The target is a BrnT family toxin from Verrucomicrobiota.

Target sequence: MEFDWINSPAGLGDLTPREVEETFEDPFSIRLLPELDDSSDARYFILGRAVSGKLLFTVFWTDGKRYRIIQSRVMTEAEAGFYERKNAELNN

Starting nanobody, numbered sequentially along the chain: QVQLVESGGGSVQAGGSLRLSCAASGYTSSILSTAWFRQAPGKGDERVAVIRIRSGSTNYADSVKGRFTISQDNAKNTVYLQMNSLKPEDTALYYCASADLILGETFYANWGQGTQVTVSS

This is the structural model for those sequences.
Amino acid sequence: MEFDWINSPAGLGDLTPREVEETFEDPFSIRLLPELDDSSDARYFILGRAVSGKLLFTVFWTDGKRYRIIQSRVMTEAEAGFYERKNAELNN
Amino acid sequence: QVQLVESGGGSVQAGGSLRLSCAASGYTSSILSTAWFRQAPGKGDERVAVIRIRSGSTNYADSVKGRFTISQDNAKNTVYLQMNSLKPEDTALYYCASADLILGETFYANWGQGTQVTVSS
């Protein structure tokens, strides 16, 4: 997995590139693709947890080998709730 | 959560056929649609076929229309991709994804690991 930070979006705020990369290593991460977005330029969303415990929402493009981060931020309450519910289902 | 497991990939000569299976388990009643995607190295993901579970309606990428058929067996929670008249350019990792209603929108949120299809001349 190779990240393209050279063309990364403006400002991660207080987030670091490493924190964003960590969410892709989260075994409970959730990858979302809007059903209506079937173009070759599709923008994927990932909901994932960094090592610090931060819950991040990240928008990215990928060709399967390279990953270009377009946006990353802390999850909203609704997003975090969905993430936690989905993973609670896995744990009974 | 929904788990998806693909099978049926392999190597075949051009002109041949393969049938891929996507078996779903878990909260399968939440699935609104299931799609097959493919990824060749250096190319973005391509959605090749989709089936809406309730209506049975289907849609295909132009590159596979007339050669691939998506179908379902709801009793087995399984979606199939019948691939006929295979070409070397069909060589890719094929994976299925299922779509759910999430936060008011429909997303592909459940992804299989994929099954490799290799078409040789």

All structures and binding effects described here were computed, not observed in experiments.

## Round 1: T106N/F107G

Owing to T106N/F107G, the complex was predicted to weaken greatly, and the starting design remained the parent. In the parent's CDR3, Thr106 lay against target Glu35 and shared a backbone hydrogen bond with it, while Phe107 covered target Leu32, Leu33, Pro34 and Phe45. The variant could not be placed reliably on the target. Glycine leaves nothing to cover that hydrophobic patch and loosens the backbone, a likely cause, although the asparagine may have contributed.

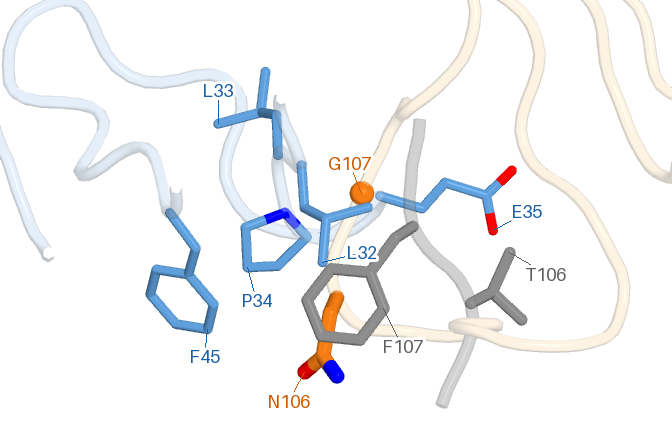
T106N/F107G overlaid on the parent's pose, with old side chains in gray, new ones in orange and target Leu32, Leu33, Pro34, Glu35 and Phe45 in blue. The close-ups each come from a single predicted structure, whose polar contacts are dashed; the description keeps to bonds found in a majority of the models.

## Round 2: I102Y/Y108V

Against the target, I102Y/Y108V made for a much worse predicted binder, and the parent was kept. In CDR3, Ile102 had touched Phe82 on a target helix. Binder Tyr108 had paired its backbone with target Leu33 and rested against both Leu33 and Glu35. No dependable model of the new complex emerged. Valine offers much less surface than an aromatic ring, and tyrosine may have been too bulky at 102, but the two effects could not be separated.

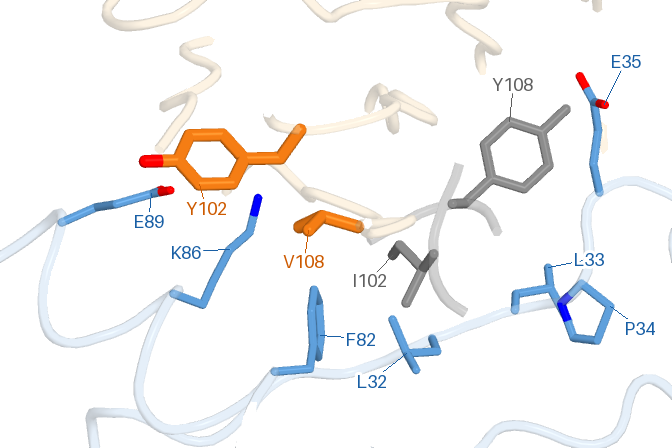
I102Y/Y108V overlaid on the parent's pose, near target Leu33, Glu35 and Phe82.

## Round 3: F107K/Y108F

As a result of F107K/Y108F, much of the predicted affinity was lost, and the pair was discarded. The variant's position on the target was uncertain. Phenylalanine preserved the ring that binder Tyr108 had set against target Leu33 and Glu35. Lysine, however, brought a charge to the nonpolar patch around target Leu32 and Phe45, making it the likelier culprit.

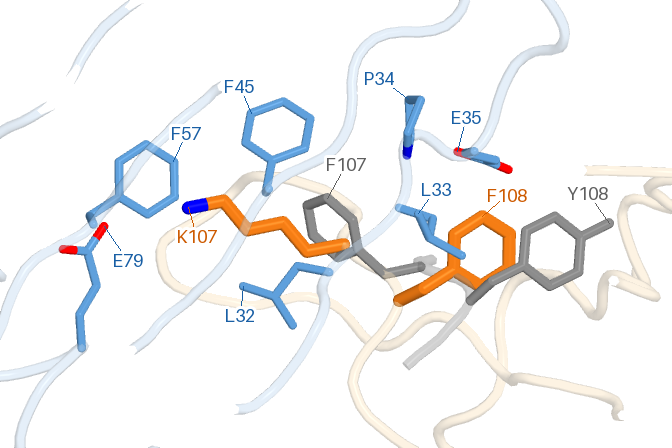
F107K/Y108F beside target Leu32, Leu33, Pro34, Glu35 and Phe45.

## Round 4: F107Y/A109V

Owing to F107Y/A109V, the modelled complex strengthened, and this variant became the parent. Binder Tyr107 kept the phenylalanine's contacts with target Leu32, Leu33, Pro34 and Phe45. Further along CDR3, Ala109 had only grazed target Ile30, Arg31 and Leu32, whereas Val109 settled against Leu32. The valine's extra methyl groups plausibly filled spare room, though a benefit from the tyrosine hydroxyl could not be excluded.

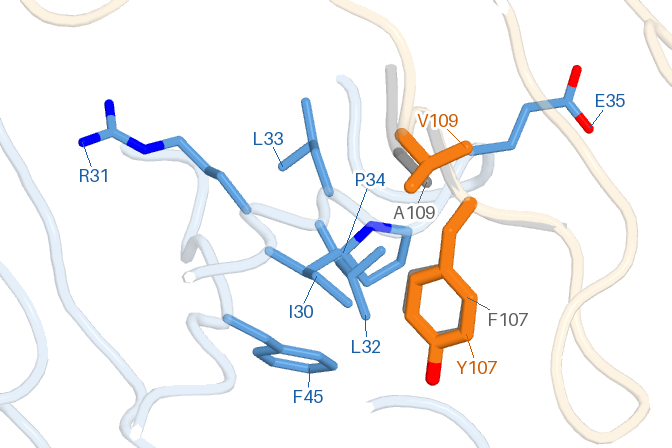
F107Y/A109V with the target stretch from Ile30 to Glu35 and with Phe45.

## Round 5: L103I/Y108T

Against the target, L103I/Y108T made for a far poorer binder in the prediction, so the round 4 design stayed. Binder Leu103 had leaned on Ala78 and Glu79 of a target helix, and Tyr108 on target Leu33 and Glu35. The variant found no convincing binding position. As in round 2, a small β-branched residue had replaced the ring at 108, suggesting that backbone pairing there needed support from a broad side chain. Isoleucine's different shape at 103 may also have mattered.

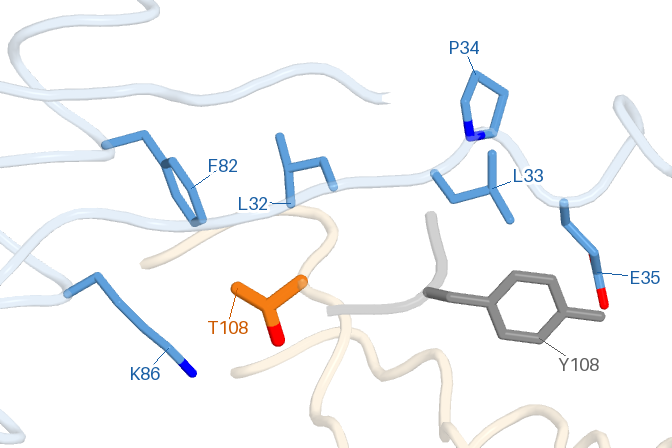
Y108T overlaid on the parent's pose, near target Leu33, Pro34 and Glu35.

## Round 6: E105G/T106I

As a result of E105G/T106I, predicted affinity was gained, and both CDR3 mutations passed into the new parent. Binder Ile106 kept the threonine's backbone hydrogen bond and contact with target Glu35, showing that the hydroxyl was dispensable. Neither glutamate nor glycine at 105 touched the target consistently. Elsewhere, binder Ile102 reached target Leu32, and binder Asn110 formed a hydrogen bond to target Lys86. Glycine may have let the loop settle differently, or removed a negative charge near an acidic surface, but the contacts did not reveal which mutation helped.

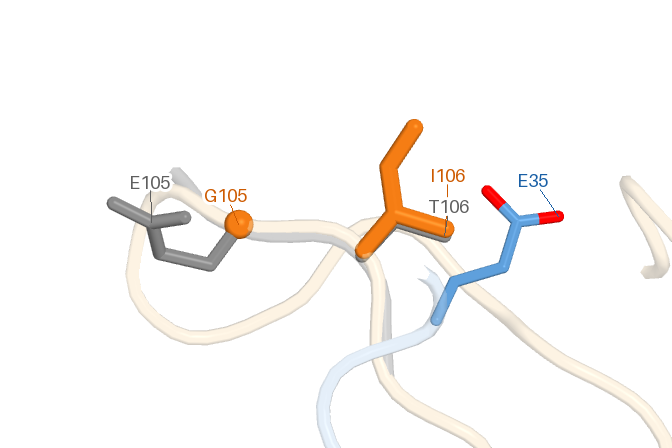
E105G/T106I beside target Glu35.

## Round 7: Y108F/N110D

Owing to Y108F/N110D, the complex was computed to strengthen, and the pair was carried forward in a new parent. Binder Phe108 retained the tyrosine's contacts, including the backbone bond to target Leu33. At the end of CDR3, Asp110 turned the asparagine's hydrogen bond with target Lys86 into a salt bridge. That charge pairing was a plausible source of the gain, although it was not tested alone. Meanwhile, Arg47 in the binder's framework gave up its salt bridge to target Asp38 and gained hydrogen bonds to the backbone of target Pro34 and Asp37.

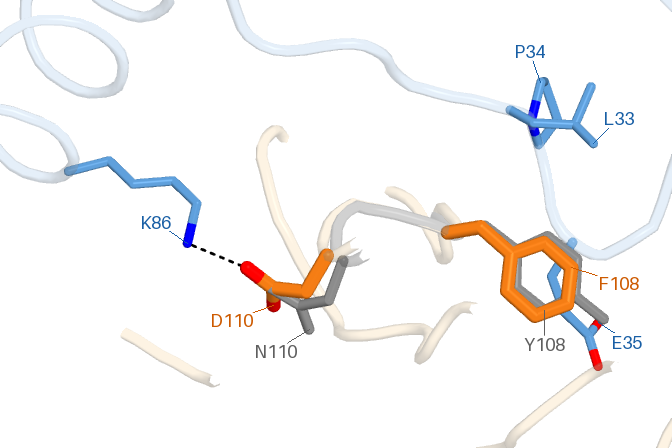
Y108F/N110D with target Leu33, Pro34, Glu35 and Lys86.

## Round 8: L103T/Y107L

Against the target, L103T/Y107L made for a much weaker predicted binder and was not retained. In the parent, Leu103 by now touched target Phe82 as well as Ala78 and Glu79, while Tyr107 covered the patch from target Leu32 to Pro34 and Phe45. The variant could not be positioned with any certainty. Threonine is shorter and more polar than leucine, and leucine lacks tyrosine's flat face, so both sites probably lost useful packing.

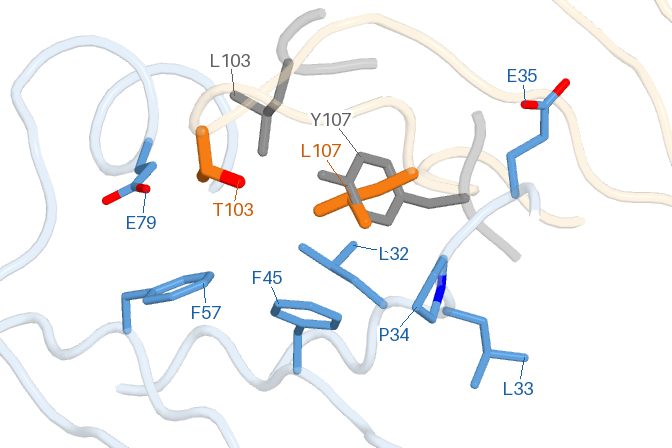
L103T/Y107L with target Leu32, Leu33, Pro34, Phe45 and Glu79.

## Round 9: Y107L/V109Y

As a result of Y107L/V109Y, predicted affinity fell sharply, leaving the parent unchanged. Again there was no trustworthy model of the complex. The parent's Val109 sat among target Leu32, Phe82 and Lys86, where a tyrosine may have been too large. Leucine at binder position 107 had now appeared in two unfavorable pairs, hinting that hydrophobicity alone could not replace the ring.

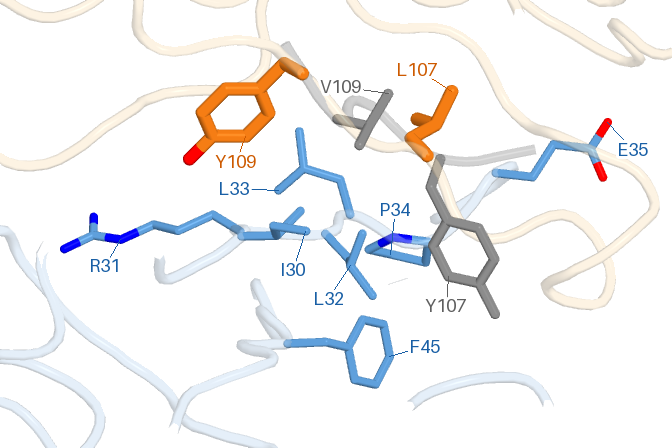
Y107L/V109Y along target Ile30 to Glu35, with Phe45.

## Round 10: I102V/V109A

Owing to I102V/V109A, the predicted complex weakened markedly, and the parent stood. Binder Val102 still met target Phe82 but no longer reached Leu32. Binder Ala109 only brushed target Leu32, Phe82 and Lys86, which the valine had contacted firmly. Binder Arg47 also stopped resting against target Asp38. Both mutations withdrew carbon from around target Leu32, probably leaving this hydrophobic cluster underfilled.

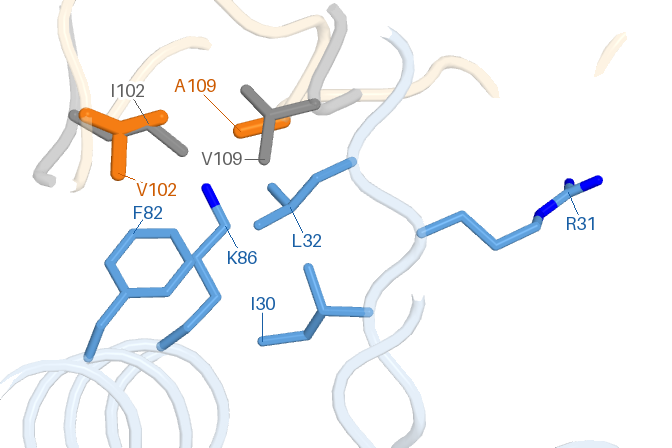
I102V/V109A near target Leu32, Phe82 and Lys86.

## Round 11: S33K/R52K

Against the target, S33K/R52K made for a far worse binder by prediction and was set aside. In the parent, target Glu35 received a hydrogen bond from Ser33 in CDR1 and a salt bridge from Arg52 in CDR2. Binder Lys33 formed its own salt bridge and lay against the glutamate, but Lys52 made no lasting target contact. One new ion pair evidently did not replace the original arrangement, perhaps because serine and arginine held the carboxylate more precisely than two flexible lysines could.

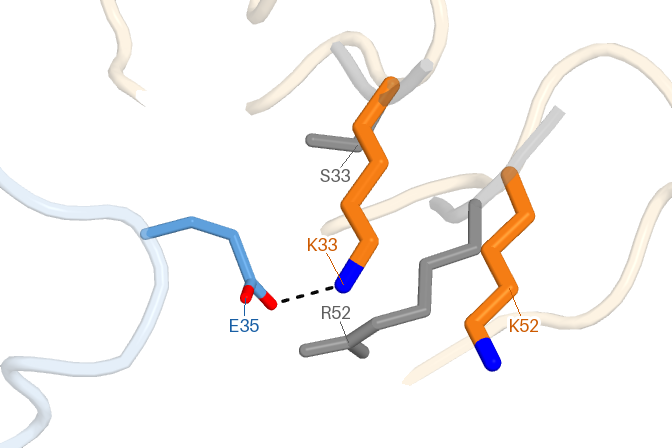
S33K/R52K around target Glu35.

## Round 12: N59R/I102V

As a result of N59R/I102V, predicted affinity was neither appreciably gained nor lost, so the parent was retained. In CDR2, Asn59 had scarcely reached target Asp38, whereas Arg59 formed a salt bridge with it. Binder Val102 again lost target Leu32 while keeping Phe82, and binder Leu103 slipped off target Ala78. The salt bridge may have offset poorer packing. Alternatively, I102V cost little, in which case V109A accounted for most of the decline in round 10.

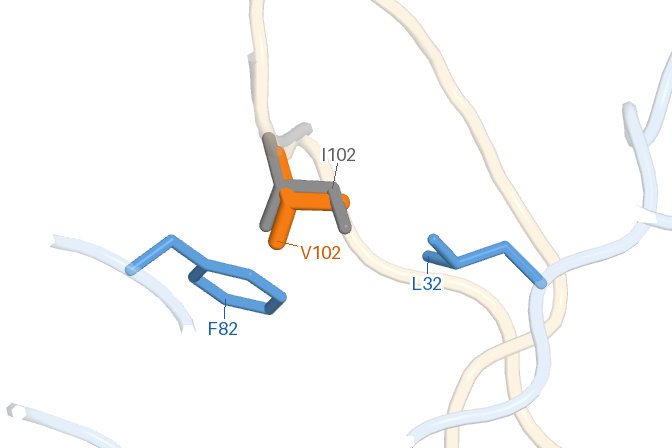
I102V beside target Leu32 and Phe82.

## Round 13: N59T/L103M

Owing to N59T/L103M, the modelled complex weakened, and neither mutation was kept. Binder Thr59 had no persistent target contact, though the asparagine had offered little. Binder Met103 touched only target Glu79, giving up the leucine's contacts with Ala78 and Phe82. This seemed the more important loss, and suggested that branched leucine fitted the helix better than a slender, flexible chain.

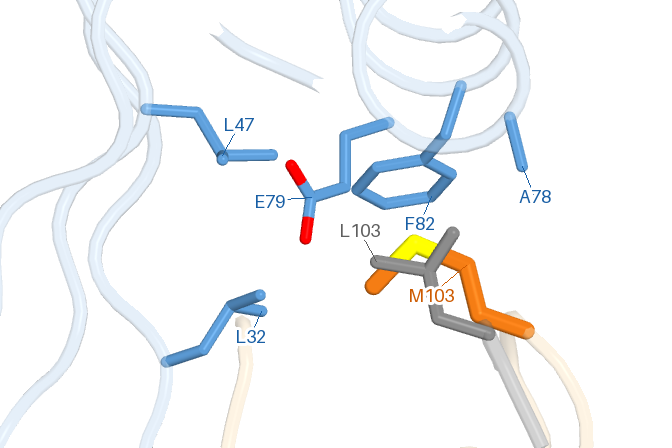
L103M with target Ala78, Glu79 and Phe82.

## Round 14: S33Q/I102D

Against the target, S33Q/I102D made for a much poorer predicted binder, and the parent continued. No reliable binding arrangement was found. Aspartate put a negative charge where binder Ile102 had lain against target Leu32 and Phe82, and burying it would probably be costly. Glutamine may also have been too long to reproduce the hydrogen bond from binder Ser33 to target Glu35.

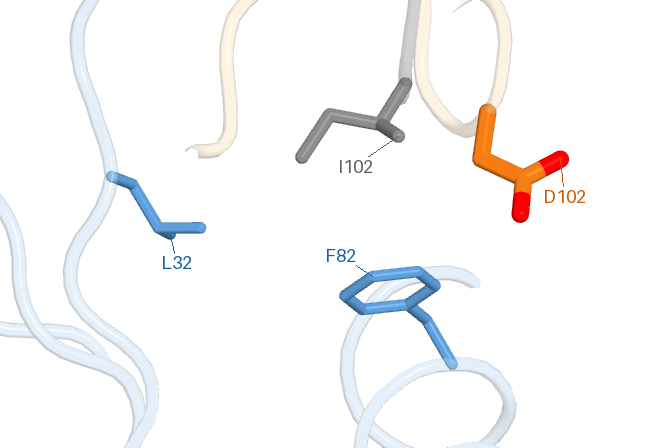
I102D beside target Leu32 and Phe82.

## Round 15: L103Q/Y107H

As a result of L103Q/Y107H, a large share of the computed affinity was lost, and the variant was dropped. Its placement on the target was unresolved. Glutamine introduced an amide where binder Leu103 had met target Ala78, Glu79 and Phe82. Histidine kept a ring at 107, but a smaller and more polar one, probably less suited to target Leu32 and Phe45. Either change could have been responsible.

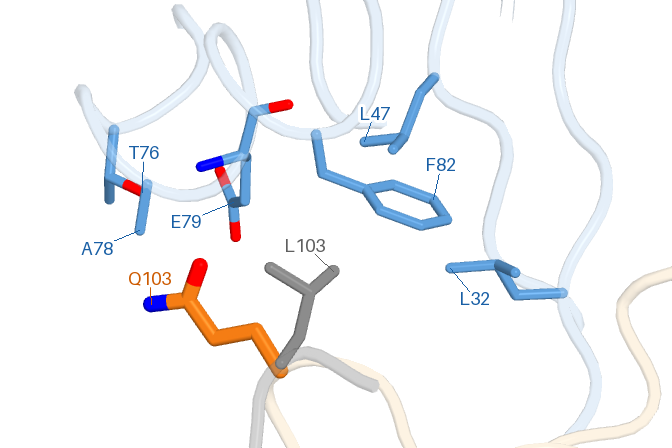
L103Q overlaid on the parent's pose, near target Ala78, Glu79 and Phe82.

## Round 16: S33D/F108K

Owing to S33D/F108K, the complex was predicted to weaken severely, and the parent was not replaced. The modelling settled on no clear pose. Aspartate at binder position 33 would be expected to repel target Glu35, to which the serine had hydrogen-bonded. Lysine at 108 might attract that glutamate, but it removed the ring that had rested against target Leu33.

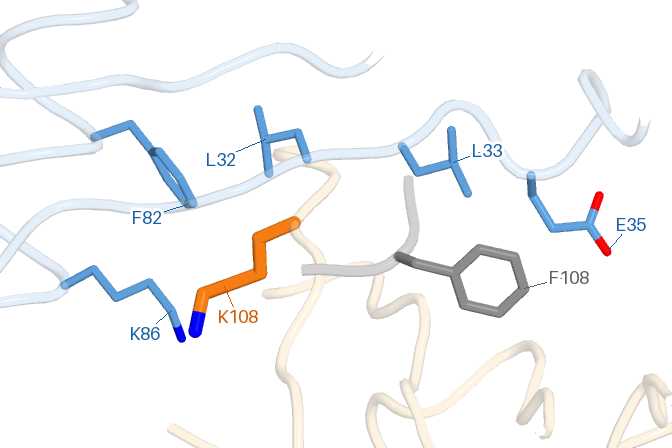
F108K overlaid on the parent's pose, near target Leu32, Leu33 and Glu35.

## The final design

The best design was the parent established in round 7, carrying E105G/T106I/F107Y/Y108F/A109V/N110D, all in CDR3. It was predicted to bind far better than the starting nanobody, with a confidently modelled interface.

Final sequence: QVQLVESGGGSVQAGGSLRLSCAASGYTSSILSTAWFRQAPGKGDERVAVIRIRSGSTNYADSVKGRFTISQDNAKNTVYLQMNSLKPEDTALYYCASADLILGGIYFVDWGQGTQVTVSS

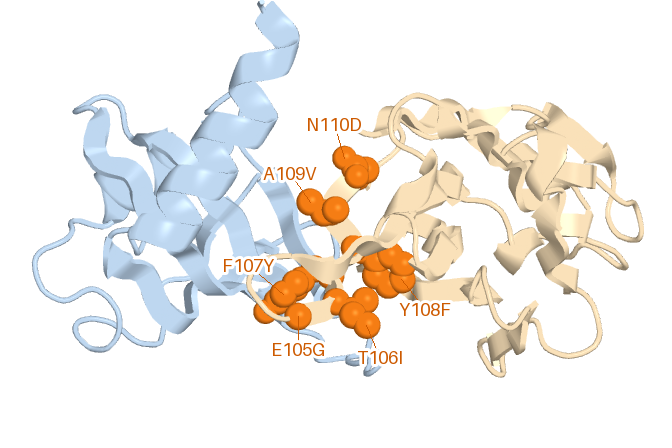
The whole final complex, with the target in pale blue, the binder in pale orange and side chains that differ from the start as orange spheres.

The predictions favored a CDR3 that paired its backbone with target Leu33 and Glu35, through binder positions 108 and 106, and covered the nearby hydrophobic surface. Positions 107 and 108 did best with phenylalanine or tyrosine, and 106 accepted threonine or isoleucine. Closely sized aliphatic residues suited the rest: isoleucine at 102 and valine at 109 against target Leu32 and Phe82, and leucine at 103 against target Ala78, Glu79 and Phe82. The framework, left unmutated, added Phe37 and Trp111 against target Leu33, and Arg47 along the target backbone.

Around this core, the models favored binder Ser33 and Arg52 for target Glu35, and binder Asp110 for target Lys86. They disfavored losing either aromatic ring, putting polar or charged groups at 102 or 103, making 109 much smaller or larger, and disturbing the partners of target Glu35. Because mutations were always tested in pairs, each single-position preference remained an inference.